A single histidine sits among acidic side chains and hydrophobic residues at this site on a DUF1871 family protein from Streptomyces globisporus. The binder is a nanobody, numbered sequentially along its chain.

Target: MRTGTGLTEKNLRRLLNEWDPIGVADDVPDEYDCMLAPLLGRLRRGADQAEIADFLRTELVEHFGLTPVPSQPEAMAGRLVALKAEDA

Starting nanobody: QVQLVESGGGLVQAGDSLRLSCAASGRHFSIAVMGWFRQALGKEREFVAVIGGINGKTYYTDSVKGRFTISRDNAKNTVYLQMNSLKPEDTAVYYCARARRFSLRGYPEPSGYAYWGQGTQVTVSS

Computed backbone of the complex, before any changes:
Amino acid sequence: MRTGTGLTEKNLRRLLNEWDPIGVADDVPDEYDCMLAPLLGRLRRGADQAEIADFLRTELVEHFGLTPVPSQPEAMAGRLVALKAEDA
Amino acid sequence: QVQLVESGGGLVQAGDSLRLSCAASGRHFSIAVMGWFRQALGKEREFVAVIGGINGKTYYTDSVKGRFTISRDNAKNTVYLQMNSLKPEDTAVYYCARARRFSLRGYPEPSGYAYWGQGTQVTVSS
């Protein structure tokens, strides 16, 4: 377990921008910032990968109007849960 | 660089129809959030209509619902505002705008839009 690489807004923003599901992070690096507080809260209270994937799927559908392939939010949720485990 | 150019304004009589066009340039037009705002003499710029690029969802200010229709043609990089049953209180300069973000959150606020056209005058006489 490493300290300093854990669950922060900075680390979440970096991961969300790497993920970049609509392909605009180079032009709008704060596009996904609306997800930061909700994700932090869920991850800190111990939400599992399925709950995080459901949150990500809902955000893509309701706020971006996408129909994501189910594996896309599931894979990113796995990365986010792994970031929380590094924090512990 | 995003550039927006409105056209189609003019002088019409109450009850008439008019179609505004907004020719757009720049990257990502097909997923961009595009809106129409208007500003009457002596008033602040107000929201009229918005269309989301990804899902095509539309929203309108209450005073134009049922009369105005926003649409887009991604092949032509153009946004339209069809204005039917025009009233003298619709008289204003109409601005095409593009949001900085691609989410529809905050769509009625002018501060969410980074790119603006120069506007086109619509005048509706009684």

All structures and binding effects here are computed, not measured in a laboratory. Each design mutates the reference, the best nanobody so far.

## Design 1

With threonine in place of Ile31, phenylalanine for Arg100, leucine for Ser103 and tyrosine for Arg105, predicted binding falls far below the reference. No reliable pose emerges. Both arginines, in CDR3, formed salt bridges, to target Asp30 and Glu59 respectively, and neutral rings cannot replace that charge.

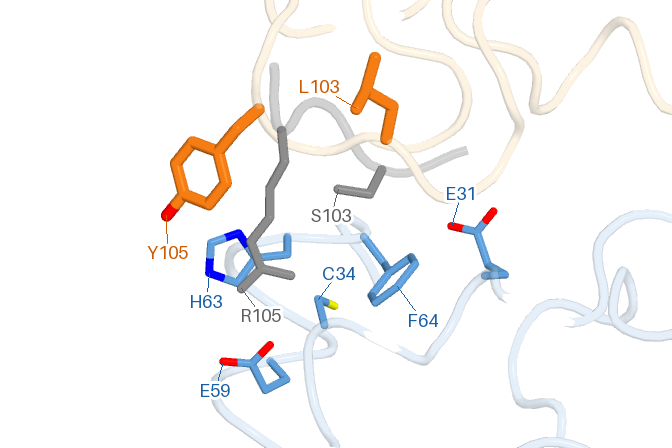
Leu103 and Tyr105, overlaid on the earlier pose near target Glu31, Glu59 and His63, with old side chains gray, new ones orange and target residues blue. Only one of the repeated predictions is pictured each time, with dashes for its possible hydrogen bonds; only those that persist from model to model count as bonds in the text.

## Design 2

Predicted binding after putting lysine in place of both Arg27 and Phe102 is sharply reduced, with no dependable pose. Lysine keeps the charge that paired CDR1 with target Asp27, but seems a poor substitute for a CDR3 ring resting on target Ile22 and Val24.

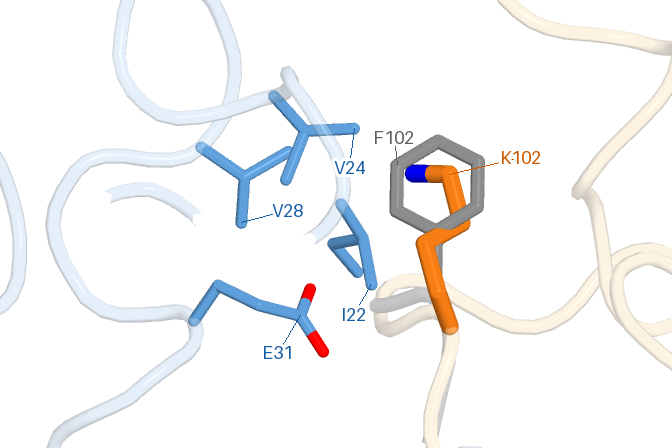
Lysine replacing Phe102, near target Ile22, Val24 and Glu31.

## Design 3

With phenylalanine in place of Arg100 and alanine for Ser103, the binder is expected to bind about as tightly. The salt bridge to target Asp30 disappears, so it seems dispensable here. Ala103 keeps the backbone hydrogen bond to target Glu31, which needs no hydroxyl.

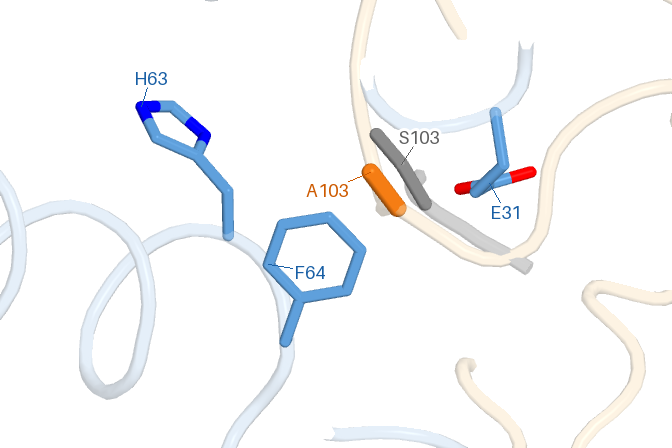
Alanine replacing Ser103, near target Glu31, His63 and Phe64.

## Design 4

Histidine in place of Arg27, leucine for Arg100, isoleucine for Phe102 and alanine for Ser103 bring a large predicted loss. The complex cannot be modelled confidently. Ala103 and losing Arg100 were tolerated before, so suspicion falls mainly on positions 27 and 102.

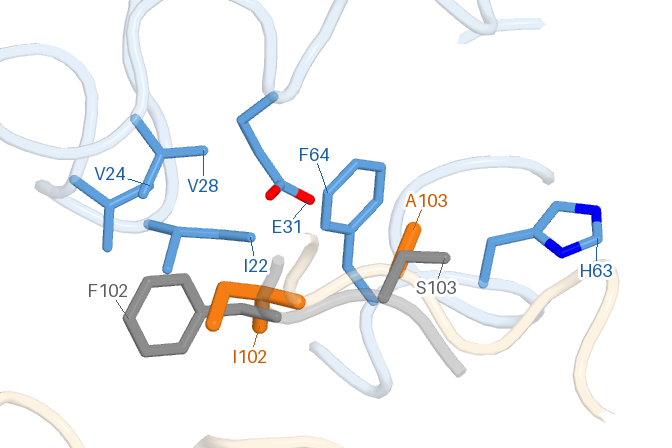
Ile102 and Ala103, near target Val24, Glu31 and Phe64.

## Design 5

With lysine in place of Arg101 and isoleucine for Leu104, computed binding improves. Lys101 trades a salt bridge with target Asp30 for packing and a hydrogen bond to its backbone. Ile104 bonds backbone to backbone with target His63, which leucine only grazed, perhaps seating CDR3 better. Both mutations enter the reference.

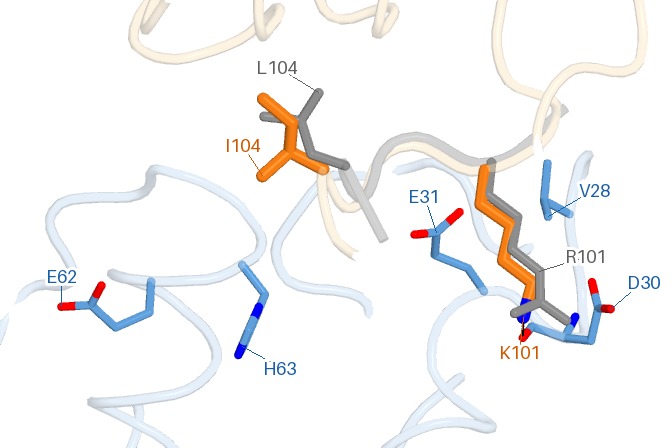
Lys101 and Ile104, near target Asp30, Glu31 and His63.

## Design 6

With leucine in place of Ile54 and phenylalanine for Ser103, the binder is expected to bind less tightly. In CDR2, Leu54 exchanges target Gly65 and Leu66 for Phe64. Phe103 adds packing, but positions 103 and 104 both lose hydrogen bonds to the backbone of target His63, suggesting that bulk displaces the loop.

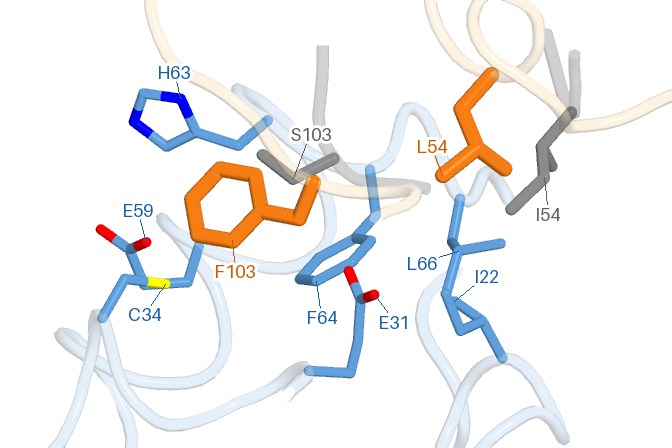
Phe103 and Leu54, near target Ile22, His63 and Phe64.

## Design 7

Asparagine in place of both Arg27 and Ser103 gives predicted parity with the reference. The salt bridge to target Asp27 goes, while Asn103 adds hydrogen bonds to target Glu31. The effects may cancel, and the reference stands.

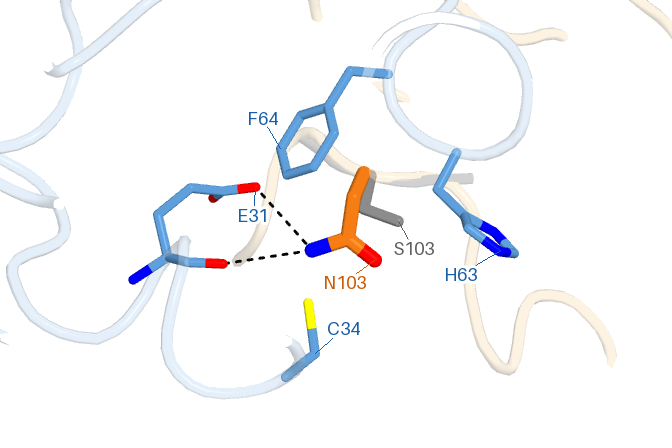
Asparagine replacing Ser103, near target Glu31, His63 and Phe64.

## Design 8

With tyrosine in place of Ile54, phenylalanine for Arg100, arginine for Ser103 and methionine for Ile104, modelled binding is reduced. Tyr54 adds target Phe64 and Met104 keeps its backbone bond, but Arg100's salt bridge vanishes, as does Arg105's to target Glu59. Arg103 finds no acidic partner for its charge and may crowd Arg105.

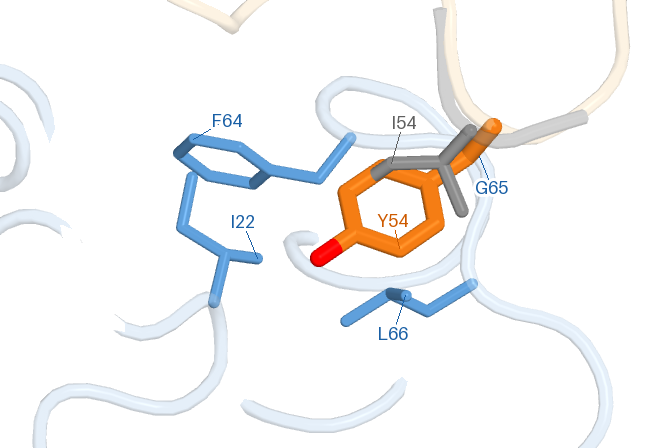
Tyrosine replacing Ile54, near target Ile22, Phe64 and Leu66.

## Design 9

With asparagine in place of Lys57 and glycine for Ser103, the binder is expected to bind more tightly. Position 57, in CDR2, makes no lasting contact either way. Gly103 gives up packing on target Phe64, while the backbones of Ile104 and Arg105 gain hydrogen bonds to target His63. Glycine plausibly lets the loop settle closer. Both mutations are kept.

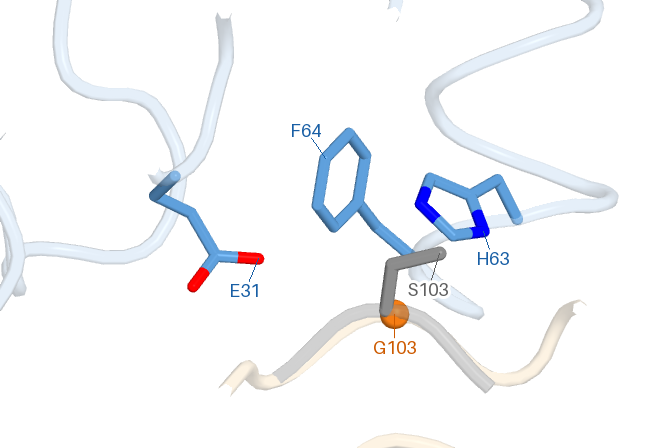
Glycine replacing Ser103, near target Glu31, His63 and Phe64.

## Design 10

Alanine in place of Ile104 and proline for Arg105 produce a predicted loss. Ala104 drops its bond to the backbone of target His63. Proline, lacking both charge and an amide hydrogen, keeps neither the salt bridge to target Glu59 nor the hold on His63.

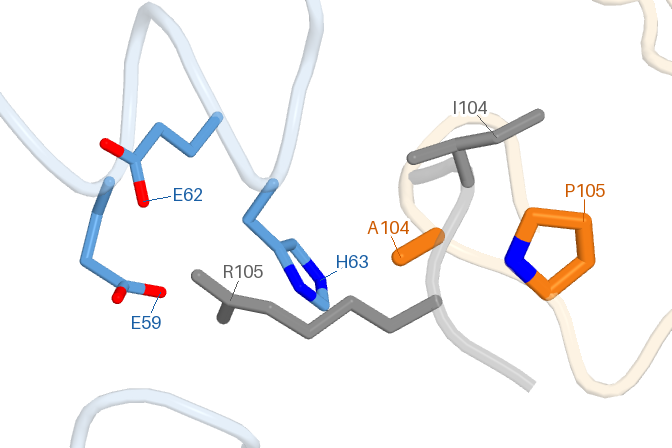
Ala104 and Pro105, near target Glu59, Glu62 and His63.

## Design 11

With leucine in place of Phe102 and alanine for Gly103, computed binding is greatly reduced. Leu102 still touches target Val24 but no longer packs against Ile22 or Glu31. Ala103 reaches target Phe64, yet Ile104's packing and Arg105's backbone bond to target His63 are lost.

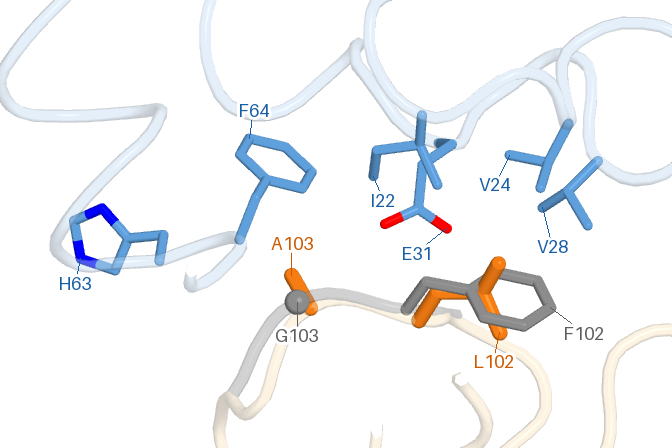
Leu102 and Ala103, near target Ile22, Val24 and Phe64.

## Design 12

With tyrosine in place of both His28 and Lys101, asparagine for Gly52 and aspartate for Ala114, the binder is expected to bind more tightly. Tyr28, in CDR1, keeps the hydrogen bond to target Asp27 and adds packing there. Tyr101 gives up a salt bridge but hydrogen-bonds to target Asp30 and reaches Val28. Tyrosine's ring and hydroxyl suit this mixed hydrophobic and acidic surface.

Asn52 only brushes the target and Asp114 makes no stable contact, while Phe102 releases target Ile22 and Gly103 its bond to target Glu31. All four mutations carry forward, sharing the credit.

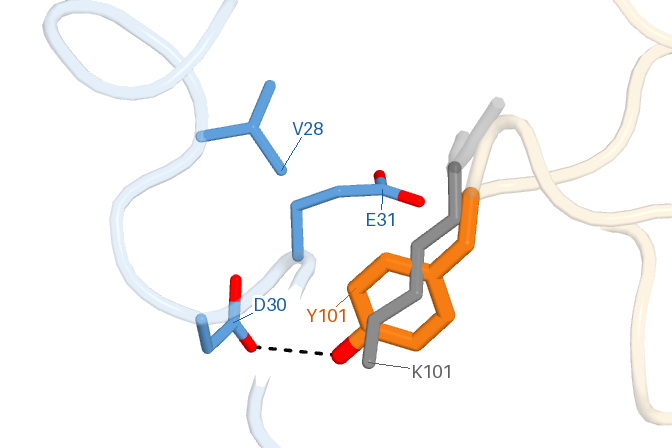
Tyrosine replacing Lys101, near target Val28, Asp30 and Glu31.

## Design 13

Threonine in place of both Asn55 and Tyr101, lysine for Arg100 and valine for Ile104 give a large predicted loss. No trustworthy pose remains to explain it, though threonine is probably too short to span target Val28, Asp30 and Glu31 as tyrosine did.

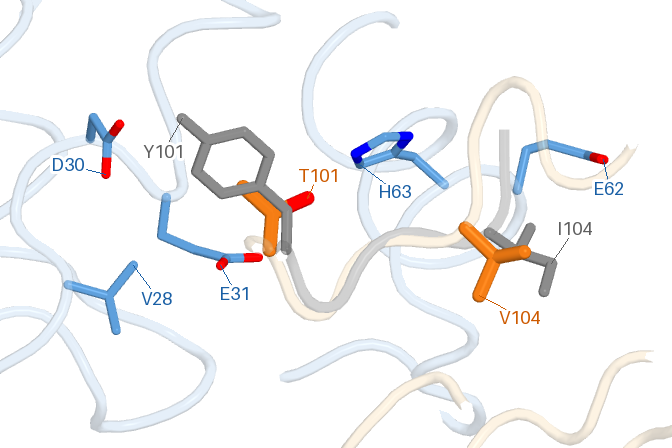
Thr101 and Val104, near target Asp30, Glu31 and His63.

## Design 14

With leucine in place of Asn52 and tyrosine for Phe102, predicted binding is reduced. Leu52 loses a faint contact, while Tyr102 packs more widely and hydrogen-bonds to target Asp27. However, Tyr28 switches from target Asp27 to Asp26, and Arg105 loses target Glu59. A local gain may be disturbing the wider fit.

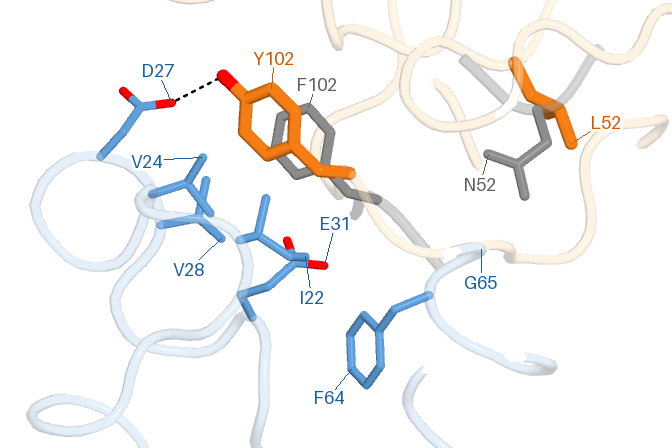
Tyr102 and Leu52, near target Val24, Asp27 and Phe64.

## Design 15

With valine in place of Ile31 and threonine for Gly103, the binder is expected to bind far less tightly. Position 31, in CDR1, only skims the target either way. Thr103 gains contacts with target His63 and Phe64, while Arg105's backbone bond to His63 gives way to a side-chain one. These contacts hardly explain so large a drop.

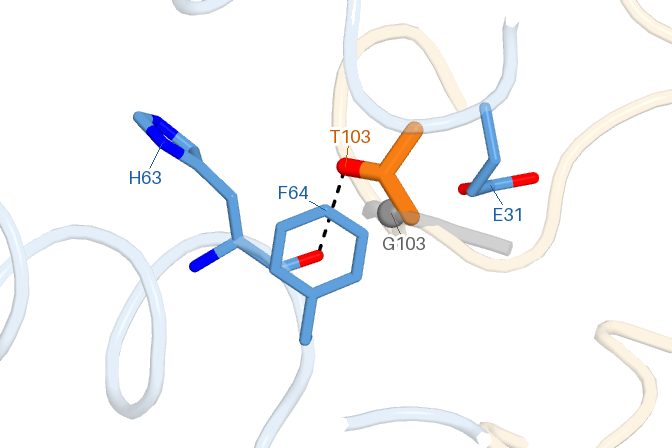
Threonine replacing Gly103, near target Glu31, His63 and Phe64.

## Design 16

Threonine in place of Ile31, glycine for Asn55, asparagine for Tyr101 and alanine for Gly103 bring a steep predicted loss, with no credible pose. Removing the ring that covered target Val28 and Asp30 may contribute, as may losing Asn55's packing on target Gly65.

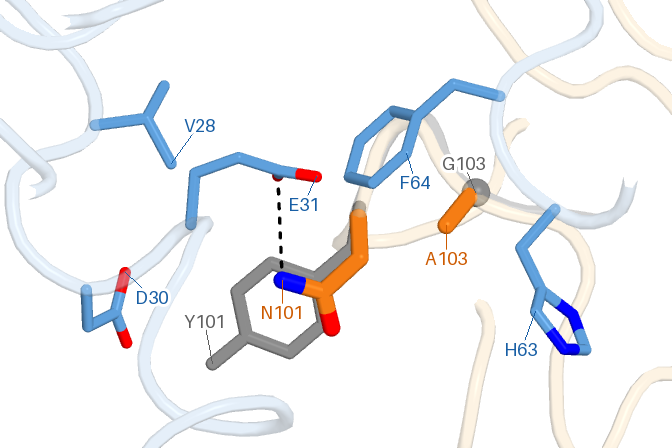
Asn101 and Ala103, near target Val28, Asp30 and Phe64.

## Design 17

With leucine in place of Phe102 and lysine for Arg105, modelled binding is greatly reduced. Leucine again loses packing on target Glu31. Lys105 pairs with target Glu62 instead of Glu59 and loses the backbone bond to His63, so charge alone does not preserve arginine's contacts.

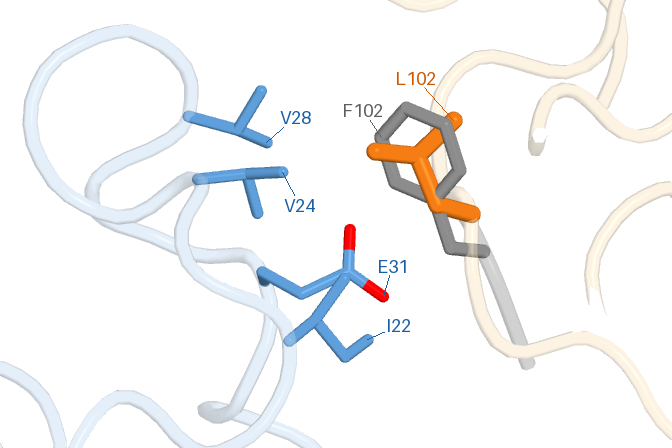
Leucine replacing Phe102, near target Ile22, Val24 and Glu31.

## Design 18

With glycine in place of Tyr101 and glutamine for Arg105, the binder is expected to bind much less tightly. Gly101 abandons target Val28 and Asp30. Neutral Gln105 still rests on target His63, but without the backbone bond or the salt bridge to Glu59.

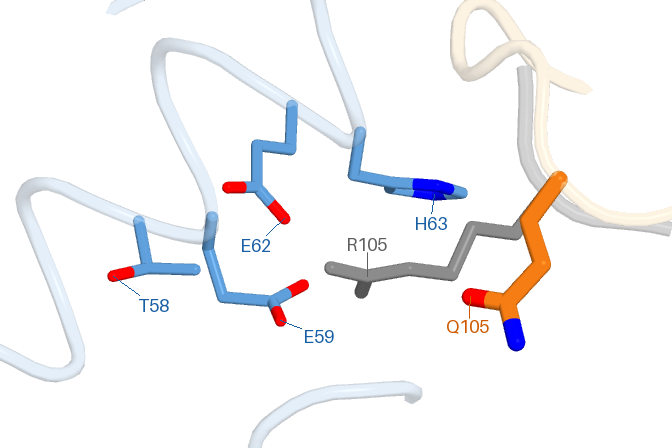
Glutamine replacing Arg105, near target Glu59, Glu62 and His63.

## What the target wants

Design 12 is the best overall, with a confidently modelled interface and predicted binding far stronger than at the start. It carries Tyr28, Asn52, Asn57, Tyr101, Gly103, Ile104 and Asp114.

Final nanobody: QVQLVESGGGLVQAGDSLRLSCAASGRYFSIAVMGWFRQALGKEREFVAVINGINGNTYYTDSVKGRFTISRDNAKNTVYLQMNSLKPEDTAVYYCARARYFGIRGYPEPSGYDYWGQGTQVTVSS

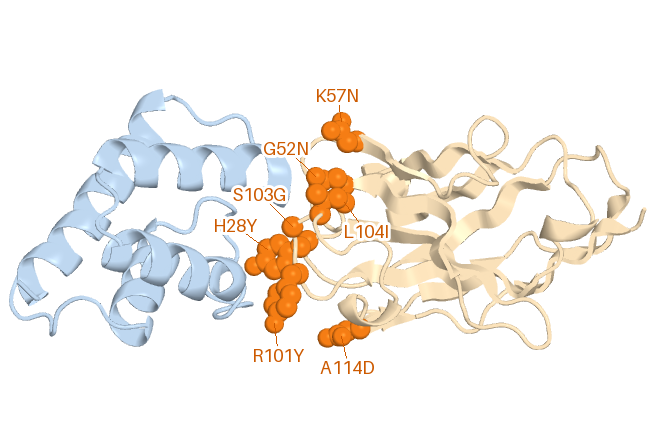
The final complex, with the target pale blue, the binder pale orange and side chains that differ from the start as orange spheres.

The predictions favor an interface carried by CDR3: tyrosine at 101 across target Val28 and Asp30, phenylalanine at 102 against target Val24 and Glu31, glycine at 103, isoleucine at 104 beside target His63, and arginine at 105 reaching target Glu59. The binder's Tyr28 supports this at target Asp27, and its hydrophobic Ile54 covers target Ile22, Phe64 and Leu66. Salt bridges from Arg27 and Arg100 appear more negotiable.

The predictions disfavor bulk at 103, small replacements for Tyr101, and every tested substitute for Phe102 or Arg105. No mutation was tried alone, so these preferences are inferred from combinations. Extra contacts seem a poor bargain when they disturb the loop's hold on target His63 and Glu59.